The target is the ribosome-associated translation inhibitor RaiA from Flavobacteriaceae.

Target sequence: MDVNFNYVHVKASSRLEEMTKDKLNKLKERYDFLVAAEVFFKTENSSSNEKGRICEIKLSLPGPLIFAASNQENFDQAINKCVSEVRSQLQKRKEKMMSHT

Starting nanobody, numbered sequentially rather than by an antibody scheme: EVQLVESGGGVVQPGGSLRLSCAASGFISSLDSMYWYRQAAGIERELIAAIYANGKTLYVDSVKGRFTISRDNSENTMYLQMNSLRAEDTGLYYCARYSSRGSGSSGGGSGASWGQGTLVTVSS

The predicted pose of the binder on its target:
């Protein structure tokens, strides 16, 4: 599937892109109605020092968008959390779509 | 808070053209993604085109080659140029906006701002 990456105060990373594409392509295998994804990687200063690595995922599909965001200590954790959240929303969407069959 | 207002809808003959506008009241960041949806009678709202923060565009197959999405950030306006219109293009057209700022923690999933819609009728 087409995945568009955007970086805000973050140096582009092919490692993060490949990790994210792999996970999203696995979601596409199960949720074949997925059209495209837009992914943002951001940093921001936090008063807590424990976070500041933000991942946002916007999924395009026939119905309303699916969105998740996560702020974690590192991008790997932020990606994993975002993917988990969009997977849950995708499952609910798939169940709603299938209730009409 | 951003308000979206669609305009440019109307009645056209098959093969005709329309240009829809989506004006925003308030700030639109160049990092915001914007979308066009349409809703025919008795059908759920469907995505037809998107313009992403990086300027890339998406079109669904049913409109690809006929519709063109663009935006003018200096005017806080997005456009949809619709050419070669067909009867199946009839419906209510909505614009939607997603902020790229990390405020998606509330309510789970579909936090887009929507306009009221503009009606497009293609008479057969």
């Amino acid at each position: 599937m087409d995945v568009n990456f955007n970086y805000v105060h973050v140096k582009a990373s092919s490692r993060l892109e490949e990790m994210t594409k792999d996970k999203l392509n696995k979601l596409k295998e199960r949720y074949d109605f997925l059209v495209a994804a837009e992914v943002f990687f951001k940093t921001e200063n936090s008063s807590s020092n424990e976070k500041g690595r933000i991942c946002e995922i916007k999924l395009s599909l026939p119905g309303p968008l699916i969105f998740a965001a996560s702020n974690q200590e590192n991008f790997d954790q932020a990606i994993n959390k975002c993917v988990s959240e969009v997977r849950s929303q995708l499952q609910k969407r798939k169940e709603k779509m299938m209730s009409h069959t | 808070e951003v308000q979206l207002v669609e305009s440019g809808g109307g009645v056209v003959q098959p093969g005709g053209s329309l240009r829809l506008s989506c004006a925003a009241s308030g700030f639109i960041s160049s990092l915001d993604s914007m979308y066009w949806y349409r809703q025919a009678a008795g059908i759920e709202r469907e995505l037809i085109a998107a313009i992403y923060a990086n300027g890339k565009t998406l079109y669904v197959d049913s409109v690809k080659g006929r519709f063109t999405i663009s935006r003018d950030n200096s005017e806080n306006t997005m456009y949809l140029q619709m050419n070669s219109l067909r009867a199946e293009d009839t419906g209510l057209y909505y614009c939607a906006r997603y902020s790229s700022r990390g405020s998606g923690s509330s309510g789970g999933g579909s936090g887009a701002s929507w306009g009221q819609g503009t009606l497009v009728t293609v008479s057969s």

All structures and changes in binding described here were predicted by computer, not measured in experiments.

## Mutant 1: A53G+K56L

With A53G+K56L, both in the binder's CDR2, predicted affinity fell. Ala53 had rested against target Phe40 and made a backbone hydrogen bond to target Glu38, while Lys56 only grazed target Asn4. The mutant could not be placed reliably. Glycine's missing methyl group and extra flexibility may have mattered, but the substitutions were not separated.

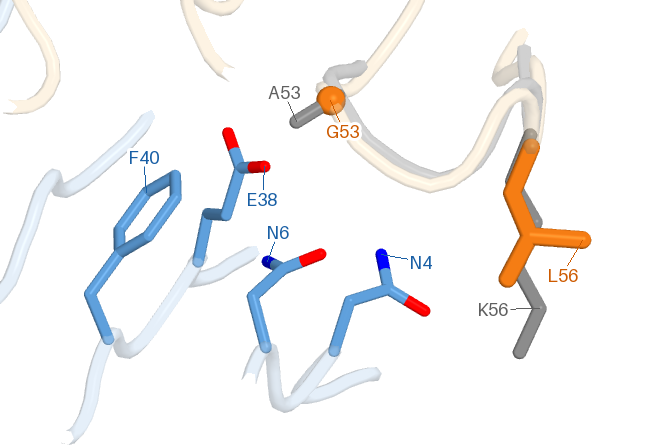
A53G+K56L beside target Asn4, Asn6, Glu38 and Phe40, with old side chains gray, new ones orange and target residues blue. The close-ups each come from a single predicted structure, whose polar contacts are dashed; only those that persist from model to model count as bonds in the text.

## Mutant 2: Y35R+N54E

The modelled interface deteriorated with Y35R+N54E. In CDR1, Tyr35 had packed against target Leu65; in CDR2, Asn54 had only brushed target Asn4 and Asn6. No dependable pose emerged. Charged arginine is plausibly a poor partner for leucine, although N54E may share the blame.

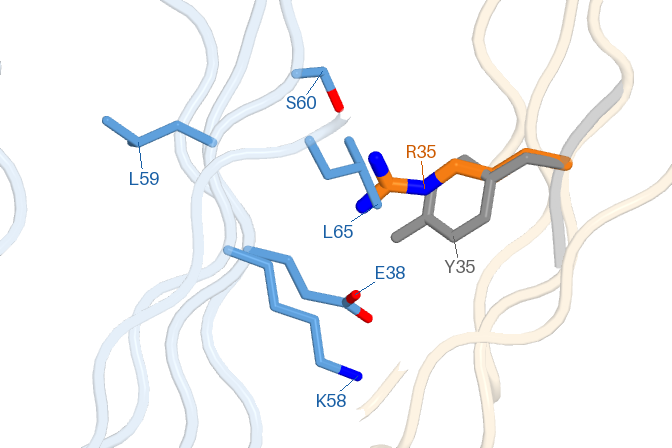
Y35R, laid onto the earlier design's pose, with target Glu38, Lys58, Leu59, Ser60 and Leu65.

## Mutant 3: L58Y+Y98L

L58Y+Y98L raised predicted affinity sharply. In CDR2, Tyr58 kept the old leucine's contact with target Val35 but not Ala36. In CDR3, Leu98 still packed on target Lys58 and Leu65, gave up target Phe67, and gained a backbone hydrogen bond to that lysine.

The binder's CDR1 also engaged: Leu31 met target Phe40, and both its backbone and Ser33 hydrogen-bonded to target Lys58. A smaller hydrophobic residue at 98 may have let the loops settle closer, though this pair alone could not assign credit. Both substitutions were carried forward.

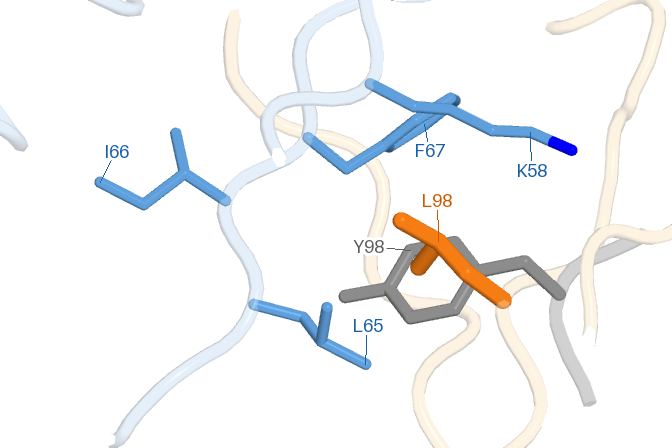
Y98L with target Lys58, Leu65, Ile66 and Phe67.

## Mutant 4: G108S

G108S left predicted affinity essentially unchanged and was not kept. Gly108 in CDR3 had skimmed target Phe67 and Glu85, and serine added only faint contact with target Ala68 and Gln89. A small polar side chain seemed to fit here without contributing much.

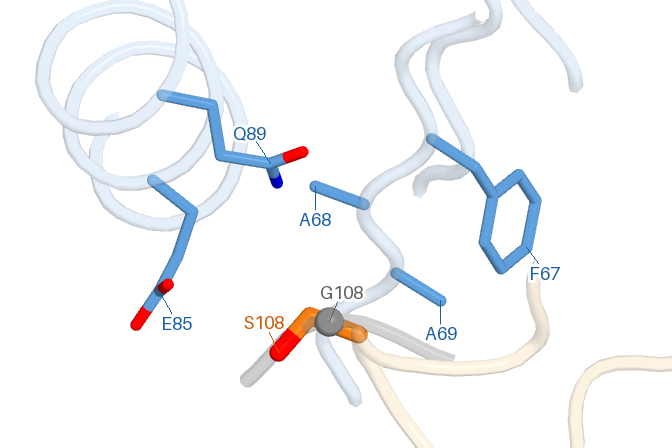
G108S near target Phe67, Ala68, Ala69, Glu85 and Gln89.

## Mutant 5: Y35L+G104Q

Under Y35L+G104Q, the modelled interface deteriorated badly. Leu35 still reached target Leu65, but binder Trp114 no longer did. In CDR3, Gln104 lost glycine's backbone hydrogen bond to target Asn71 and merely grazed target Ala69. Either the aromatic ring or glycine's backbone freedom could have been the important loss.

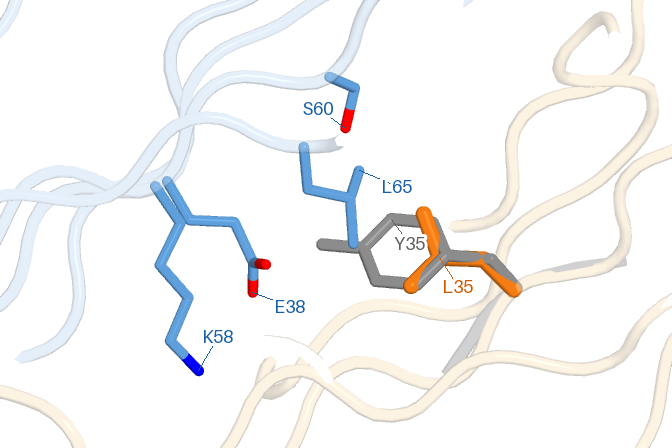
Y35L with target Glu38, Lys58, Ser60 and Leu65.

## Mutant 6: S99A

Predicted affinity held steady with S99A, which was not retained. Serine and alanine at this CDR3 position both made only glancing contact with target Lys58 and Phe67, suggesting that the hydroxyl was dispensable.

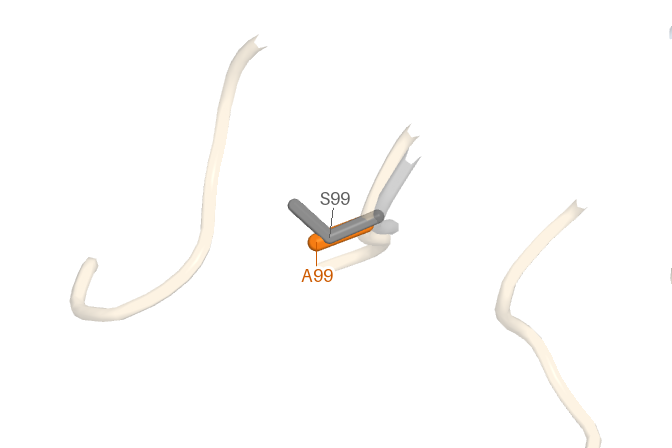
S99A, with no target residue close enough to be drawn.

## Mutant 7: Y35R+R101K

Y35R+R101K brought a steep fall in predicted affinity. Tyr35 had lain against target Leu65, and the backbone of CDR3's Arg101 had bonded to target Glu56; the new contacts were too uncertain to read. Since R101K preserved the charge and Y35R had appeared in an earlier loss, Y35R was the likelier, though unproven, cause.

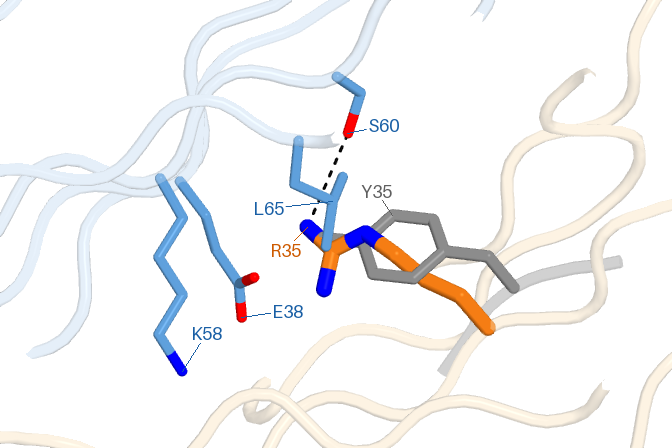
Y35R beside target Glu38, Lys58, Ser60 and Leu65.

## Mutant 8: L98D

After L98D, the modelled interface deteriorated severely, leaving no trustworthy pose. Leu98 had packed against target Lys58 and Leu65. Aspartate might seem a good partner for the lysine, but it probably removed useful nonpolar surface and put a charge where shedding water would be costly.

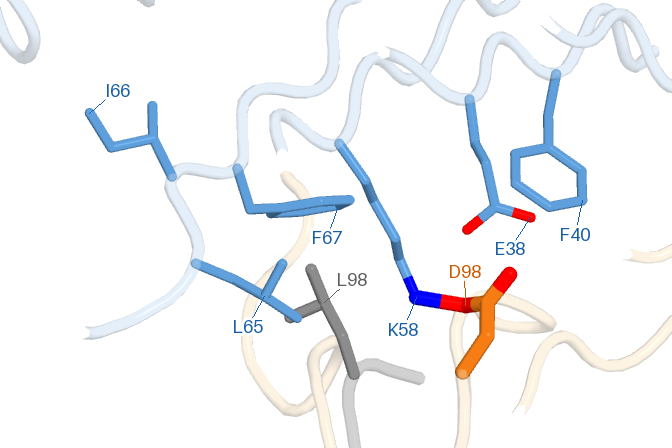
L98D among target Glu38, Phe40, Lys58, Leu65, Ile66 and Phe67.

## Mutant 9: R101F

The modelled interface improved greatly with R101F. Phe101 kept arginine's backbone hydrogen bond to target Glu56 and added packing against target Phe40, Lys42, Ile54 and Glu56. Lysine and glutamate have nonpolar stems beneath their charged tips, so these strand residues apparently formed a patch better suited to an aromatic ring than to arginine.

Elsewhere, binder Ser100 switched its hydrogen bond from target Glu56 to Lys58, and binder Glu44 reached target Gly63. R101F joined L58Y+Y98L in the best design so far.

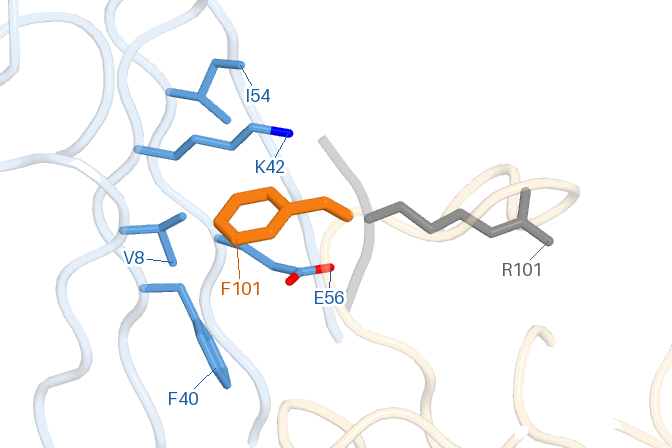
R101F with target Val8, Phe40, Lys42, Ile54 and Glu56.

## Mutant 10: L98Y

Restoring tyrosine through L98Y made predicted affinity fall sharply. Tyr98 kept the backbone bond to target Lys58 and packing on target Leu65, even adding a hydrogen bond to the latter's backbone. However, it lost packing on target Lys58 and Phe67, and binder Tyr37 lost its contacts with target Leu61, Pro62 and Leu65. The larger ring probably disturbed the neighboring framework's fit, suggesting that Y98L had contributed in mutant 3.

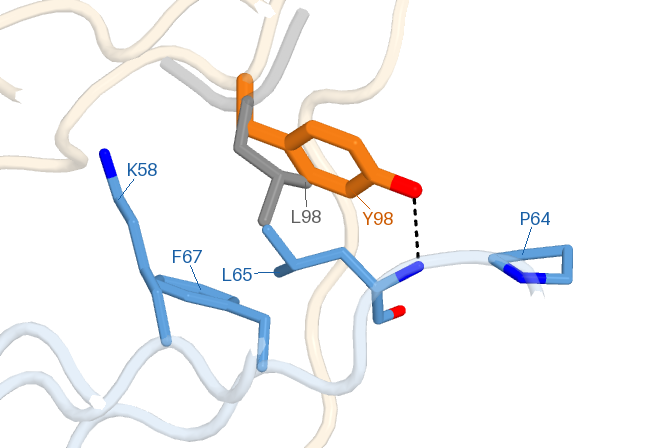
L98Y beside target Lys58, Pro64, Leu65 and Phe67.

## Mutant 11: A96Y

A96Y caused a large deterioration of the modelled interface. At the base of CDR3, Ala96 had scarcely reached target Leu65, whereas tyrosine packed against it. Yet binder Leu31 lost its backbone bond to target Lys58, and binder Tyr37 traded contacts with target Leu61 and Pro62 for a bond to Gly63. The added bulk seemed to buy a local contact at the expense of the wider fit.

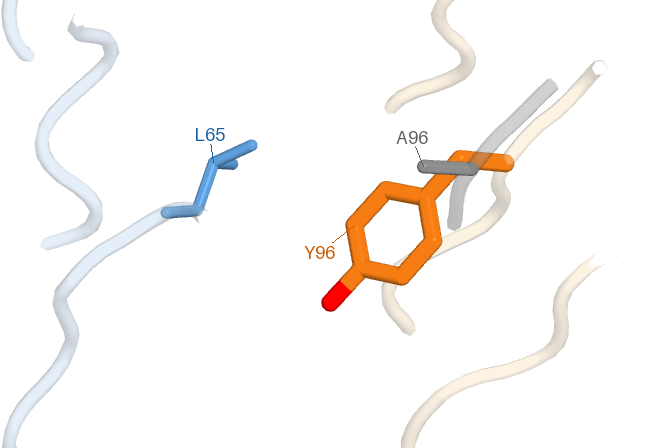
A96Y next to target Leu65.

## Mutant 12: A53G+F101R

Predicted affinity fell heavily with A53G+F101R, and no reliable complex was obtained. Ala53 and Phe101 had both packed on target Phe40. Undoing the gain of mutant 9 could explain the result by itself, so glycine's share remained unknown.

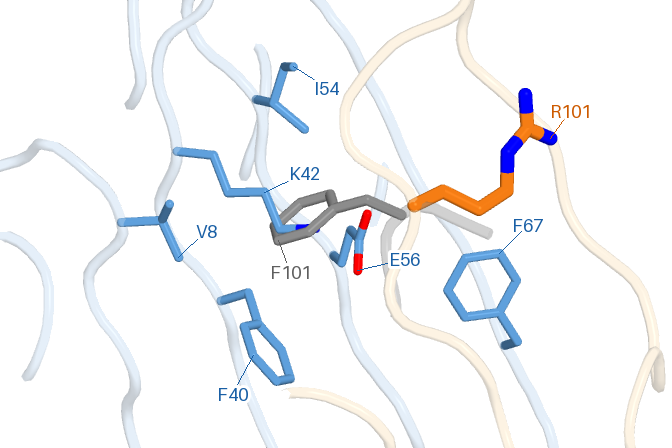
F101R with target Val8, Phe40, Lys42, Ile54, Glu56 and Phe67.

## Mutant 13: K56S

K56S made no appreciable difference to predicted affinity. In the best design so far, binder Lys56 formed a salt bridge with target Asp2. Serine instead hydrogen-bonded to target Asn4, against which binder Asn54 now also packed. The new contacts may have offset the lost one, and lysine stayed.

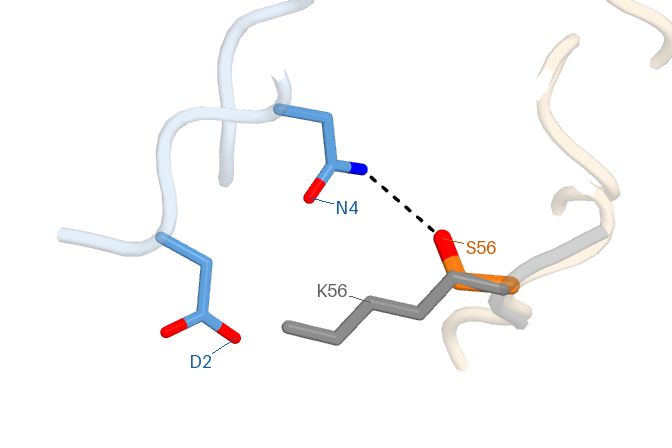
K56S near target Asp2 and Asn4.

## Mutant 14: Y52N

With Y52N, the modelled interface deteriorated greatly. Tyr52 in CDR2 had packed on target Glu38 and hydrogen-bonded to target Ser60. Asparagine kept only the packing, presumably being too short to span both. Binder Phe101 also lost target Phe40 and Lys42, hinting that Tyr52 helped seat the whole nanobody.

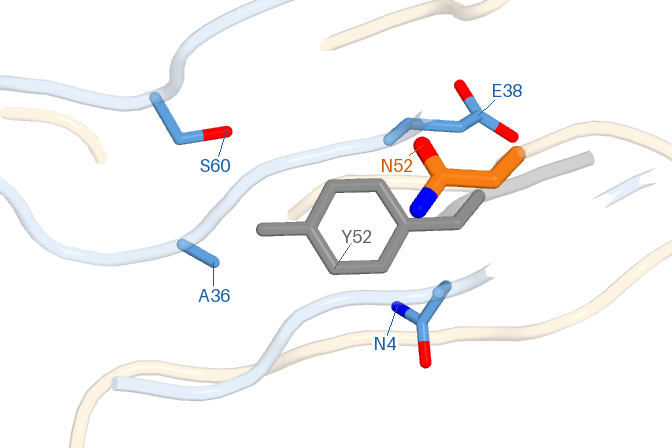
Y52N with target Asn4, Ala36, Glu38 and Ser60.

## Mutant 15: D32L+A96R

D32L+A96R sent predicted affinity far down. Asp32 in CDR1 had only brushed target Lys58, as Ala96 had target Leu65, and the mutant had no credible pose, so contacts explained little. Crowding at position 96 would agree with mutant 11, but D32L was never tested alone.

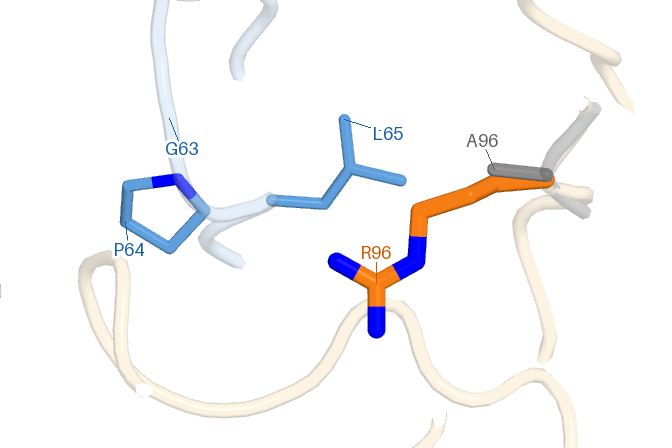
A96R, laid onto the earlier design's pose, with target Gly63, Pro64 and Leu65.

## Mutant 16: K56L+S105I

For K56L+S105I, predicted affinity fell steeply. Leu56 exchanged the salt bridge to target Asp2 for packing on target Asn4, while Ile105 in CDR3 lost serine's faint contact with target Phe67. Binder Phe101 also came away from target Phe40. Because K56S had been tolerated, the missing salt bridge seemed an insufficient explanation; either new hydrophobic side chain might have shifted the fit.

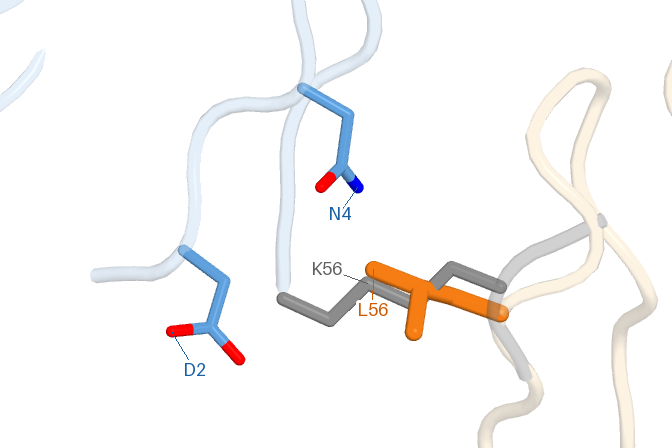
K56L beside target Asp2 and Asn4.

## Mutant 17: G108I

The modelled interface deteriorated sharply with G108I. Isoleucine packed on target Gln89, which glycine had only skimmed, but binder Phe101 lost its packing on target Phe40, Lys42 and Ile54. Since serine had been tolerated, the likely problem was a bulky, branched side chain reshaping CDR3.

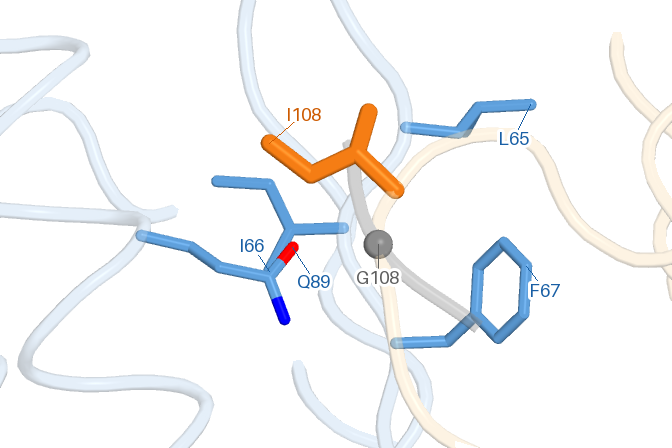
G108I with target Leu65, Ile66, Phe67 and Gln89.

## What RaiA wants from a binder

The best design overall was mutant 9, carrying L58Y+Y98L+R101F, with a confidently modelled interface and predicted affinity far above the start.

Its sequence: EVQLVESGGGVVQPGGSLRLSCAASGFISSLDSMYWYRQAAGIERELIAAIYANGKTYYVDSVKGRFTISRDNSENTMYLQMNSLRAEDTGLYYCARLSSFGSGSSGGGSGASWGQGTLVTVSS

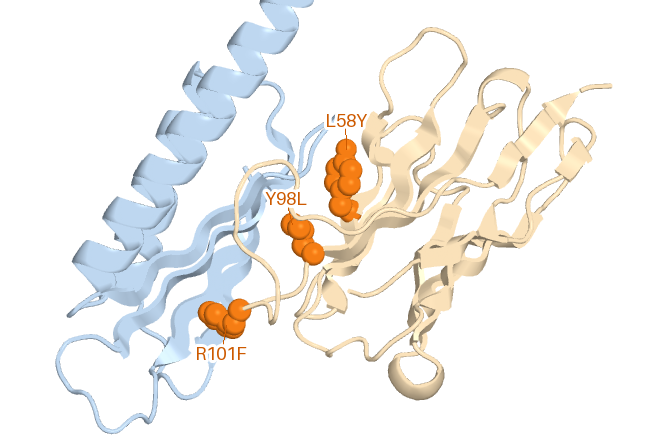
The whole final complex, with the target pale blue, the binder pale orange and side chains that differ from the start as orange spheres.

The predictions favored well-fitted hydrophobic side chains at two CDR3 positions. At 101, phenylalanine covered the target patch of Phe40, Lys42, Ile54 and Glu56. At 98, leucine suited target Lys58, Leu65 and Phe67 far better than larger tyrosine or charged aspartate. They also favored keeping binder Tyr52, long enough to link target Glu38 and Ser60.

Less certain, because they were changed only in pairs, were binder Tyr35 against target Leu65, binder Ala53 against target Phe40 and binder Tyr58 against target Val35. The binder's Leu31 and Ser33 held target Lys58, and its framework residues Tyr37, Glu44 and Arg45 met the target loop around Gly63, but none was varied.

Small replacements at binder positions 56, 99 and 108 were neutral. The predictions argued against bulk at 96 and 108 and, more tentatively, arginine at 35. A new contact was a poor trade when it came with the loss of binder Phe101's packing or of binder Tyr37's contact with target Pro62.